# Shaping a minibinder against a DUF3907 family protein

An arginine on a helix of the target, a DUF3907 family protein from Allobacillus, lay among a proline, a leucine, a valine and a glutamate of the starting 91-residue minibinder. All structures and binding effects described here were computed by models, and none is an experimental finding.

Target sequence: MRTGRKSQAQKVFDELGRIENILEDFHNHHSAEHLVNGNKELRKEYIQQVIKQFRLLEAYSTEGKRAIYPFANGKNINAKNIDRILRGISVKCVDSFFSPNVDLWFEDSRASYQNKNAIDFIENPGEEINELTRKLEPIFLDLRNQLEYLSQEIS

Starting binder: SPPLRPFWRFNGGTREGIVNVKIEREDWEKLSPEEQLREQLQIARELIEEVLKKYPGSEILEVVIKLLKFPKGVVVQVKVTVRLSEEELEQ

Computed backbone of the complex, before any changes:
């Protein structure tokens, strides 16, 4: 199957933009102090590390969006460059959401059959962070699926 | 137990399937050490089966089982890395 690289780049660009917008909105309205807000069930240091990871994720999403923009904007020059950029997005952005560098959360591999979000936190993250991951997860799942085609030749 | 849905990574001619299976602290602590090992090996077997189903011509390069312990319980993480055959790479 030969799909236009421009339409693939545009789709990835749009999804990174949606991720970026969701993360910007979250960071503009929340801080670790606000999220903890005297709630004894939430550990401030853990919440700070989770927020730090989402700030990194926003940075990776912005980086990826800017890198793919020329190809999404119709300035597609080279399929190898698109593939290199898309692989970079997969490794830095997508993998950081599902398997972050620190043990803050993990992807539960049985969750889809239990009608649950796949992301599970090792400590209580609070409602606002749970809501954030509920918004992000469908987009990241679609991104992961979109980038899987890099392993496929022609069908 | 519910079926596994692996996370797949792609890097050139290799593929990696990754699963995380949570076992709550109460359920894990009721298991003997032999039963705990058996649970881990069963999860690994399930992932290997999924990997070979998805990439039937591939060569297994590595199987890694990690047990991640935290206050709520344990997560059994399994990673299987394979090398695709030339035929699989050309598809």
């Amino acid at each position: 199957m030969r799909t236009g690289r421009k339409s693939q780049a545009q789709k990835v660009f749009d999804e990174l933009g949606r991720i970026e917008n969701i993360l910007e909105d979250f960071h503009n309205h929340h801080s670790a102090e606000h999220l903890v807000n005297g709630n004894k069930e939430l550990r401030k240091e853990y919440i700070q590390q989770v927020i730090k990871q989402f700030r990194l994720l926003e940075a990776y999403s912005t980086e990826g969006k800017r890198a793919i923009y020329p190809f999404a904007n119709g300035k597609n020059i080279n399929a190898k460059n698109i593939d290199r950029i898309l692989r970079g997005i997969s490794v830095k952005c997508v993998d950081s959401f599902f398997s972050p560098n620190v043990d803050l959360w993990f992807e539960d591999s049985r969750a889809s059959y239990q009608n649950k979000n796949a992301i599970d936190f090792i400590e209580n993250p609070g409602e606002e962070i749970n809501e954030l991951t509920r918004k992000l997860e469908p987009i990241f799942l679609d991104l992961r699926n979109q980038l899987e085609y890099l392993s496929q030749e022609i069908s | 137990s519910p079926p596994l849905r692996p996370f797949w990574r792609f890097n050139g001619g290799t593929r990696e399937g990754i699963v995380n299976v949570k076992i709550e602290r109460e359920d894990w602590e009721k298991l003997s050490p032999e039963e705990q090992l058996r649970e881990q090996l069963q999860i690994a077997r399930e992932l290997i089966e999924e990997v070979l189903k998805k990439y039937p011509g591939s060569e297994i390069l590595e199987v890694v089982i990690k047990l991640l312990k935290f206050p709520k319980g344990v997560v059994v993480q399994v990673k299987v890395t394979v090398r695709l055959s030339e035929e699989e790479l050309e598809q």

That arginine was Arg110. Residues named below belong to the binder if numbered up to 91, and otherwise to the target. Each variant was made from the baseline, the best design at that point.

## Around Arg110 and Ile122

The swap V21I enlarged a binder valine that rested against target Arg110. It was predicted to destabilize the complex. Ile21 kept that contact and also reached Ser109, so the extra methyl group may have crowded the site.

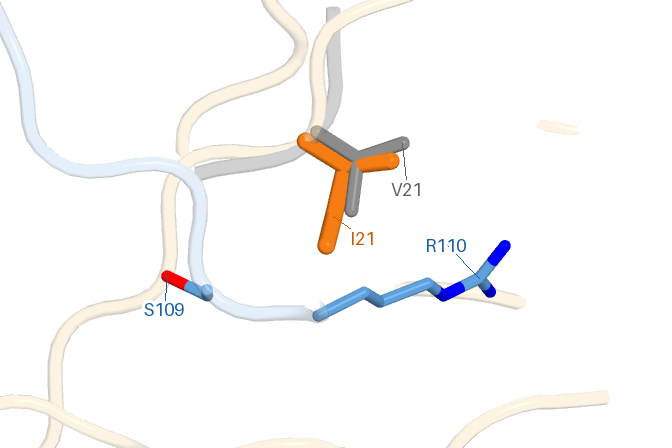
V21I beside Ser109 and Arg110, with the old side chain gray, the new one orange and target residues blue. In every panel, a dashed line is a polar contact in that particular model; the discussion ignores those that don't recur across predictions.

K72E reversed the charge of a loop lysine that only grazed target Ile122. This was predicted to be damaging. Glu72 grazed the same residue, while binder Arg9 lost its salt bridge to Asp95, a change the local contacts did not explain.

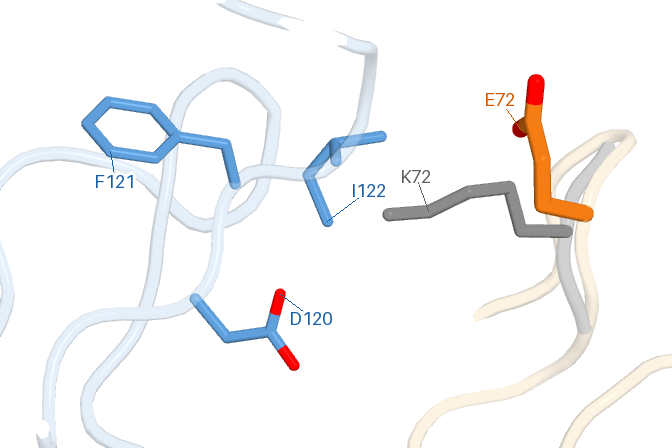
K72E near target Asp120, Phe121 and Ile122.

In P2S/F7R/D27E/L52K, two swaps fell at the interface: Pro2 had touched target Arg110 and Tyr113, and Phe7 had lain against Arg144. The set was predicted to be tolerated, leaving the baseline unchanged. Ser2 kept a backbone hydrogen bond to Arg110 and added a bond to Gln114, while Arg7 bonded to Ser99. New polar contacts perhaps offset lost packing.

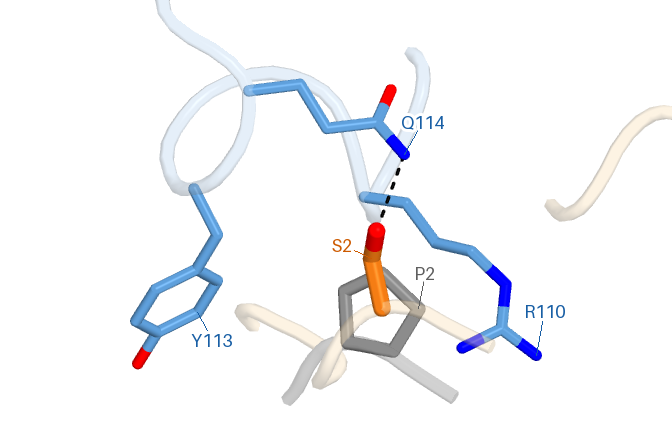
P2S with target Arg110, Tyr113 and Gln114.

G73F put a ring on the fourth strand, where glycine had made no lasting target contact. The swap was predicted to stabilize the complex, and this variant became the baseline. Phe73 settled against target Phe106 and Ile122, probably burying nonpolar surface that glycine could not reach.

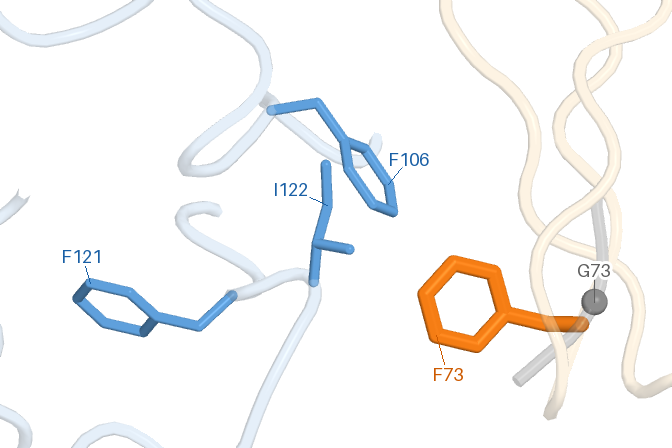
G73F with target Phe106, Phe121 and Ile122.

## The N-terminal loop and second strand

P2D/F10L/V19Q/N20Q changed four contacting residues. Pro2 had met target Arg110, Phe10 had met Ser151, Val19 had met Ser109, and Asn20 had hydrogen-bonded to Glu107 and Ser109. The combination was predicted to be severely damaging. The binder could no longer be placed reliably, so no new contacts could be read and no single swap blamed.

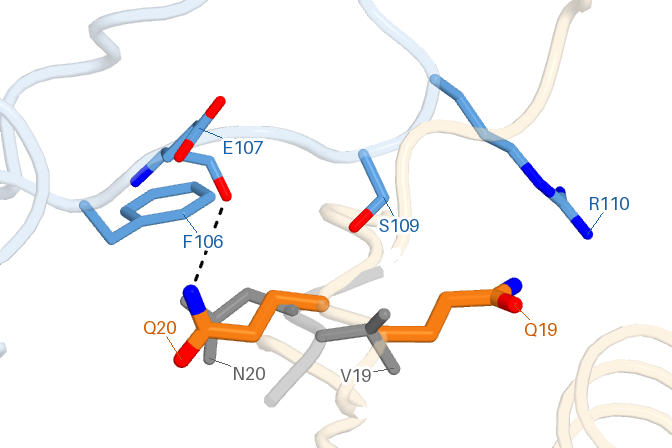
V19Q/N20Q with target Phe106, Glu107, Ser109 and Arg110.

Next came S1R/P3S/I18A/K54R. Pro3 had leaned on target Tyr113, while Ser1, Ile18 and Lys54 had brushed Arg110, Ser109 and Glu148, respectively. Together the swaps were predicted to destabilize the complex. Arg54 gained a salt bridge to Glu148, but Arg1 brought positive charge near Arg110 and Pro2 lost its backbone bond there, which may have outweighed the gain.

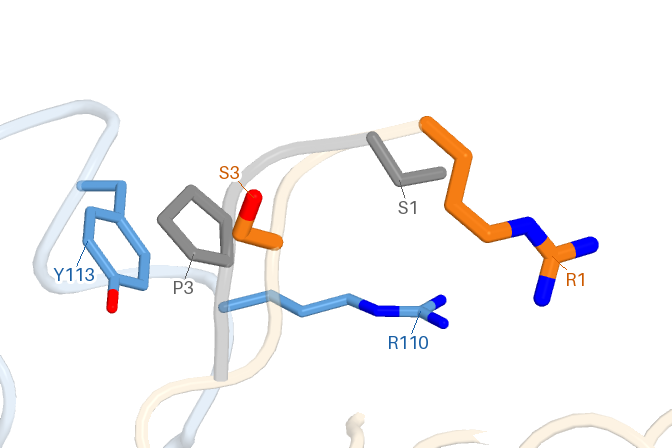
S1R/P3S beside target Arg110 and Tyr113.

P2E replaced only the proline, which packed against target Arg110 and bonded to it through the backbone. The variant was predicted to be damaging. Glu2 kept both interactions, leaving the result unexplained; a nearby opposite charge did not produce a salt bridge.

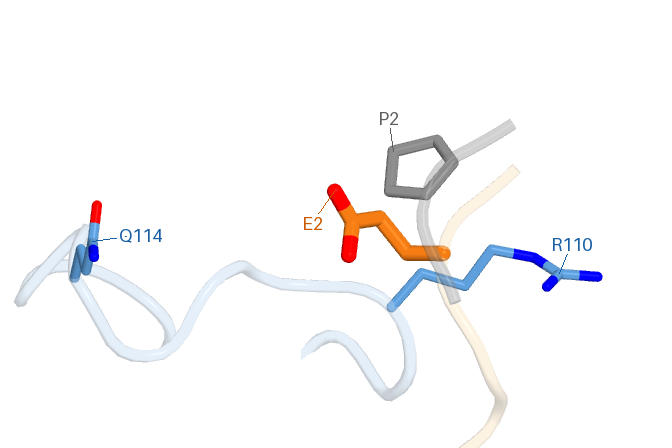
P2E near target Arg110 and Gln114.

## The first and third strands

F7Y/F10N/K69P/F70Y altered three phenylalanines, which had touched target Arg144, Ser151 and Ile122 in that order, and a lysine with no steady partner. This variant was predicted to stabilize the complex greatly and became the baseline, with Phe73 retained. Tyr7 hydrogen-bonded to Asp95 and packed against Phe98 and Arg144, while Tyr70 bonded to Asp103 and still met Ile122. Asn10 stayed on Ser151, and Pro69 had no partner. Tyrosine can add a hydrogen bond without giving up ring packing, a plausible source of the gain, although no swap was isolated.

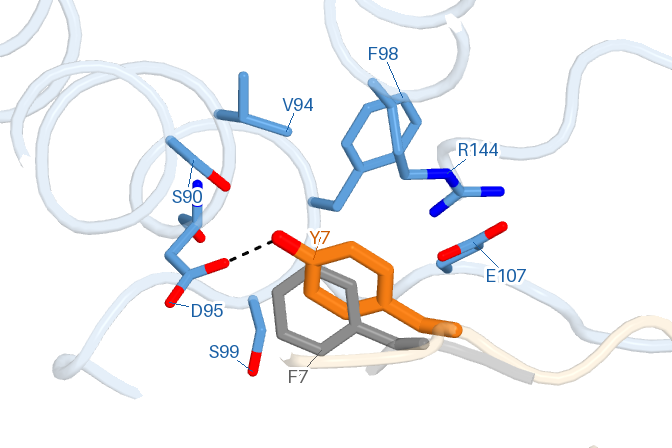
F7Y among target Asp95, Phe98 and Arg144.

Y70L removed the ring and hydroxyl that engaged target Asp103 and Ile122. It was predicted to be tolerated, and the baseline kept tyrosine. Leu70 touched only Ile122, suggesting that the Asp103 bond was dispensable or that small shifts elsewhere compensated.

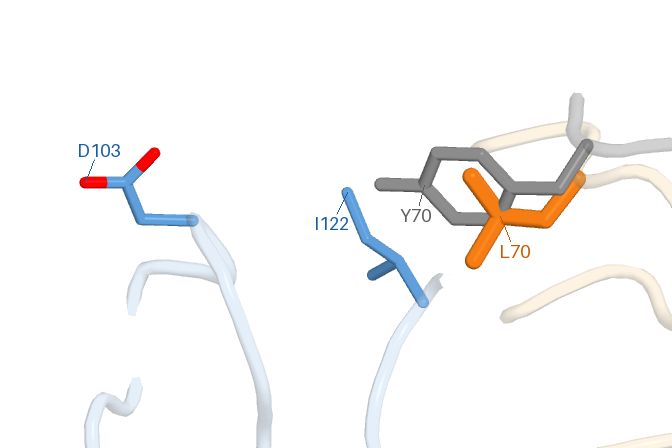
Y70L with target Asp103 and Ile122.

Before P3Y/R9G/N10Y/E90H, Pro3 had touched target Tyr113, Arg9 had paired with Asp95, Asn10 had met Ser151, and Glu90 had lacked a steady contact. These swaps were predicted to destabilize the complex markedly. Both tyrosines retained the old partners, but Gly9 could form no salt bridge, and binder Pro2 and Arg5 also lost interactions. Losing the Asp95 pairing probably contributed.

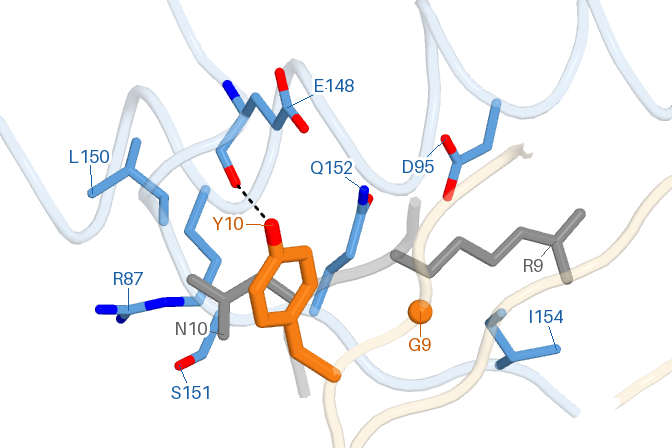
R9G/N10Y near target Asp95, Ser151 and Gln152.

L4K/R5K/Y7F/F73M spanned the interface. Leu4 had rested on target Arg110, Arg5 had formed a salt bridge with Glu107, Tyr7 had bonded to Asp95, and Phe73 had covered Phe106 and Ile122. The result was predicted to be highly damaging. The binder shifted, Lys4 sat near the like-charged Arg110, and neither Lys5 nor Phe7 kept the old side-chain bond, though Met73 held its partners. Several of these changes could have mattered.

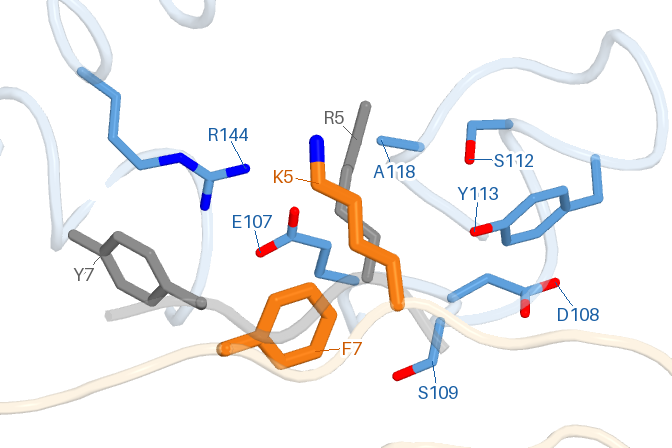
R5K/Y7F with target Glu107, Ser109, Ser112 and Arg144.

## The periphery and the surroundings of Ser109

E90K reversed a charge on the binder's last helix, at a position without steady target contact. It was predicted to be neutral and was not kept. Lys90 likewise found no partner, which probably explained the indifference.

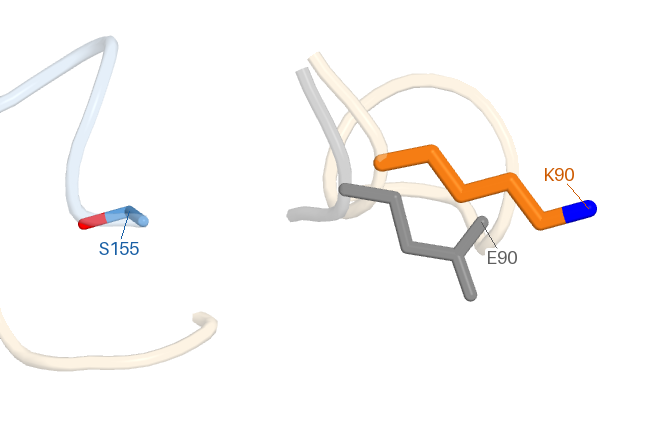
E90K with target Ser155.

L4A trimmed the leucine lying against target Arg110. This lone swap was predicted to destabilize the complex sharply. Ala4 touched Ser109 instead, and the salt bridges from binder Glu46 to Arg110 and from Arg5 to Glu107 disappeared. Leucine's bulk may have held both the arginine and the binder's loop in position.

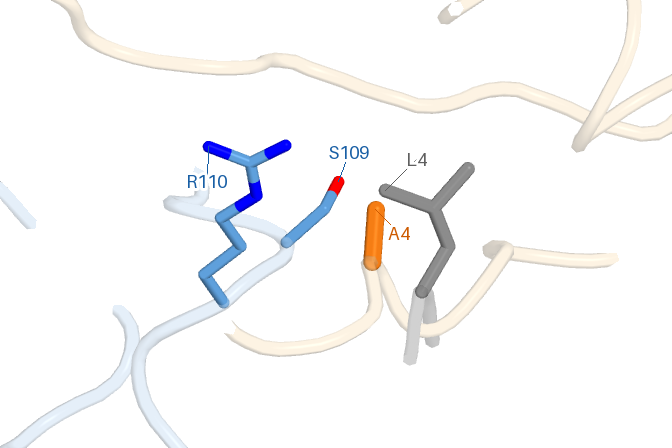
L4A beside target Ser109 and Arg110.

Y7R/N10F/N11F/N20H replaced the tyrosine bonded to target Asp95 and three asparagines: Asn10 on Ser151, the unengaged Asn11, and Asn20, bonded to Glu107 and Ser109. The variant was predicted to be damaging. Arg7 formed a salt bridge with Asp95 but left Phe98 and approached the positive Arg144. His20 kept the backbone bonds to Ser109 and lost the bond to Glu107. Either trade may have been costly.

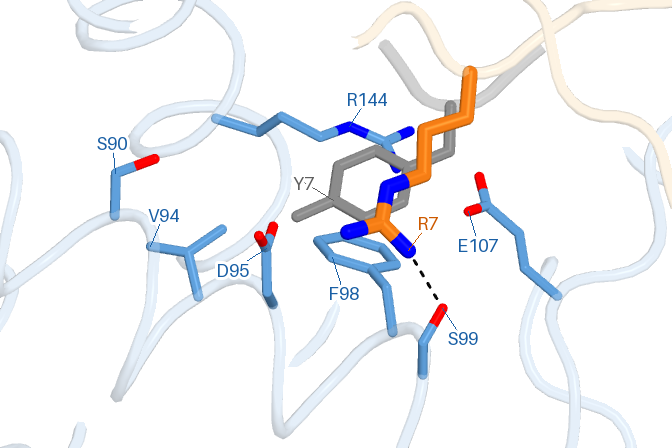
Y7R among target Asp95, Phe98, Ser99 and Arg144.

## The Arg110 and Tyr113 surface

P2E returned on the current baseline, where Pro2 touched target Arg110 and Gln114. This time it was predicted to be tolerated, though it was not adopted. Glu2 kept the backbone bond to Arg110 and lay against Tyr113. The effect of this swap apparently depended on the rest of the binder.

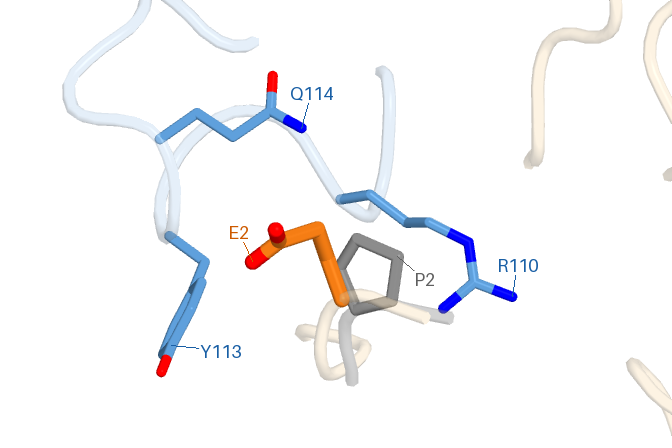
P2E with target Arg110, Tyr113 and Gln114.

P3W placed a large aromatic group where proline had met target Tyr113. Predicted stability was essentially unchanged, and the baseline stood. Trp3 met the same tyrosine while Pro2 lost hold of Arg110, so any benefit from the larger ring may have been cancelled.

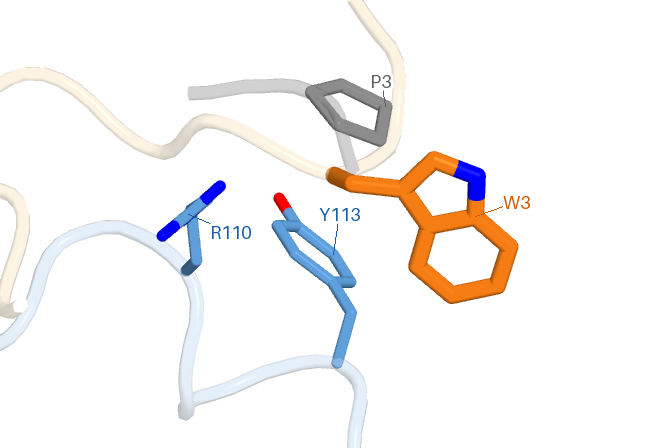
P3W beside target Arg110 and Tyr113.

In L4K/N11K/V19I/I43M, Leu4 had packed against target Arg110, Val19 had touched Ser109, Ile43 had skimmed Arg110, and Asn11 had been free. The set was predicted to be strongly damaging. Lys4 and Ile19 kept those partners, but Arg110 lost its bonds to binder Pro2 and Glu46. The resemblance to L4A pointed toward position 4 without proving it responsible.

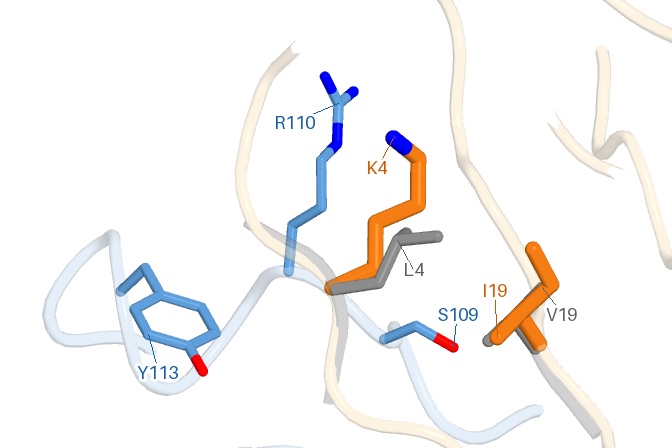
L4K/V19I with target Ser109, Arg110 and Tyr113.

V21Y introduced a ring in place of the valine against target Arg110. It was predicted to destabilize the complex substantially. Tyr21 gained a hydrogen bond to Arg110, yet binder Trp8 lost contact with Glu148. As with isoleucine, added bulk seemed to fit poorly here.

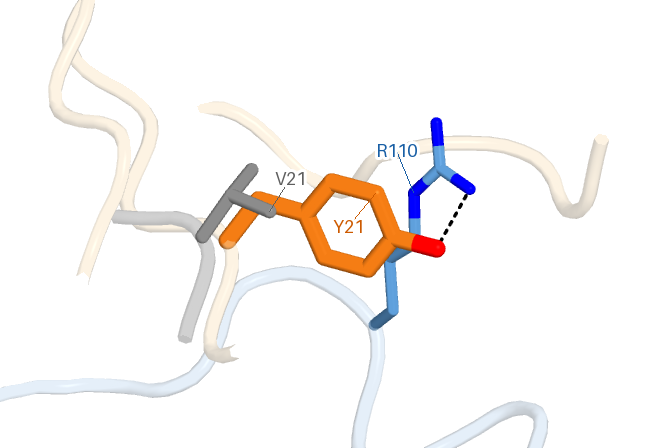
V21Y beside target Arg110.

## The whole interface

The best design carried F7Y/F10N/K69P/F70Y/G73F and was predicted to form a much more stable complex than the starting binder.

Final binder: SPPLRPYWRNNGGTREGIVNVKIEREDWEKLSPEEQLREQLQIARELIEEVLKKYPGSEILEVVIKLLPYPKFVVVQVKVTVRLSEEELEQ

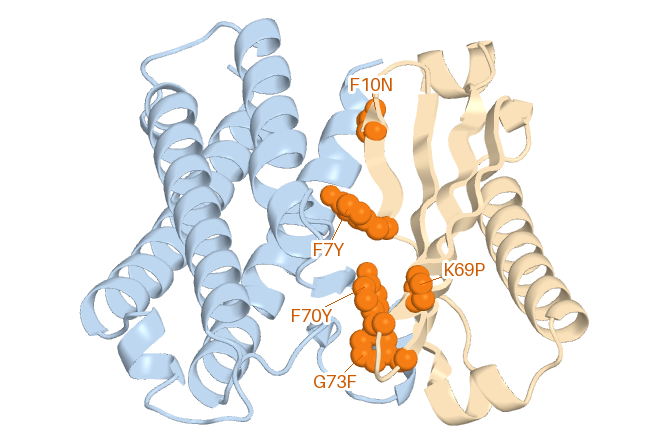
The final complex, with the target pale blue, the binder pale orange and side chains that differ from the start as orange spheres.

The predictions favored nonpolar side chains of matched size around target Arg110, namely Leu4 and the compact Val21, with Glu46 supplying the opposite charge. They also favored a ring at binder position 73 over target Phe106 and Ile122, the only gain traced to one swap. The best design engaged target Asp95 through Tyr7 and Arg9, and Glu107 and Ser109 through Arg5 and Asn20, although these positions were changed only in groups. Position 70 accepted tyrosine or leucine, position 3 tryptophan, and position 90 either charge.

The predictions disfavored shrinking Leu4, enlarging Val21 and placing glutamate at position 72. Less directly, they argued against adding positive charge beside Arg110 or giving up the bonds to Asp95 and Glu107.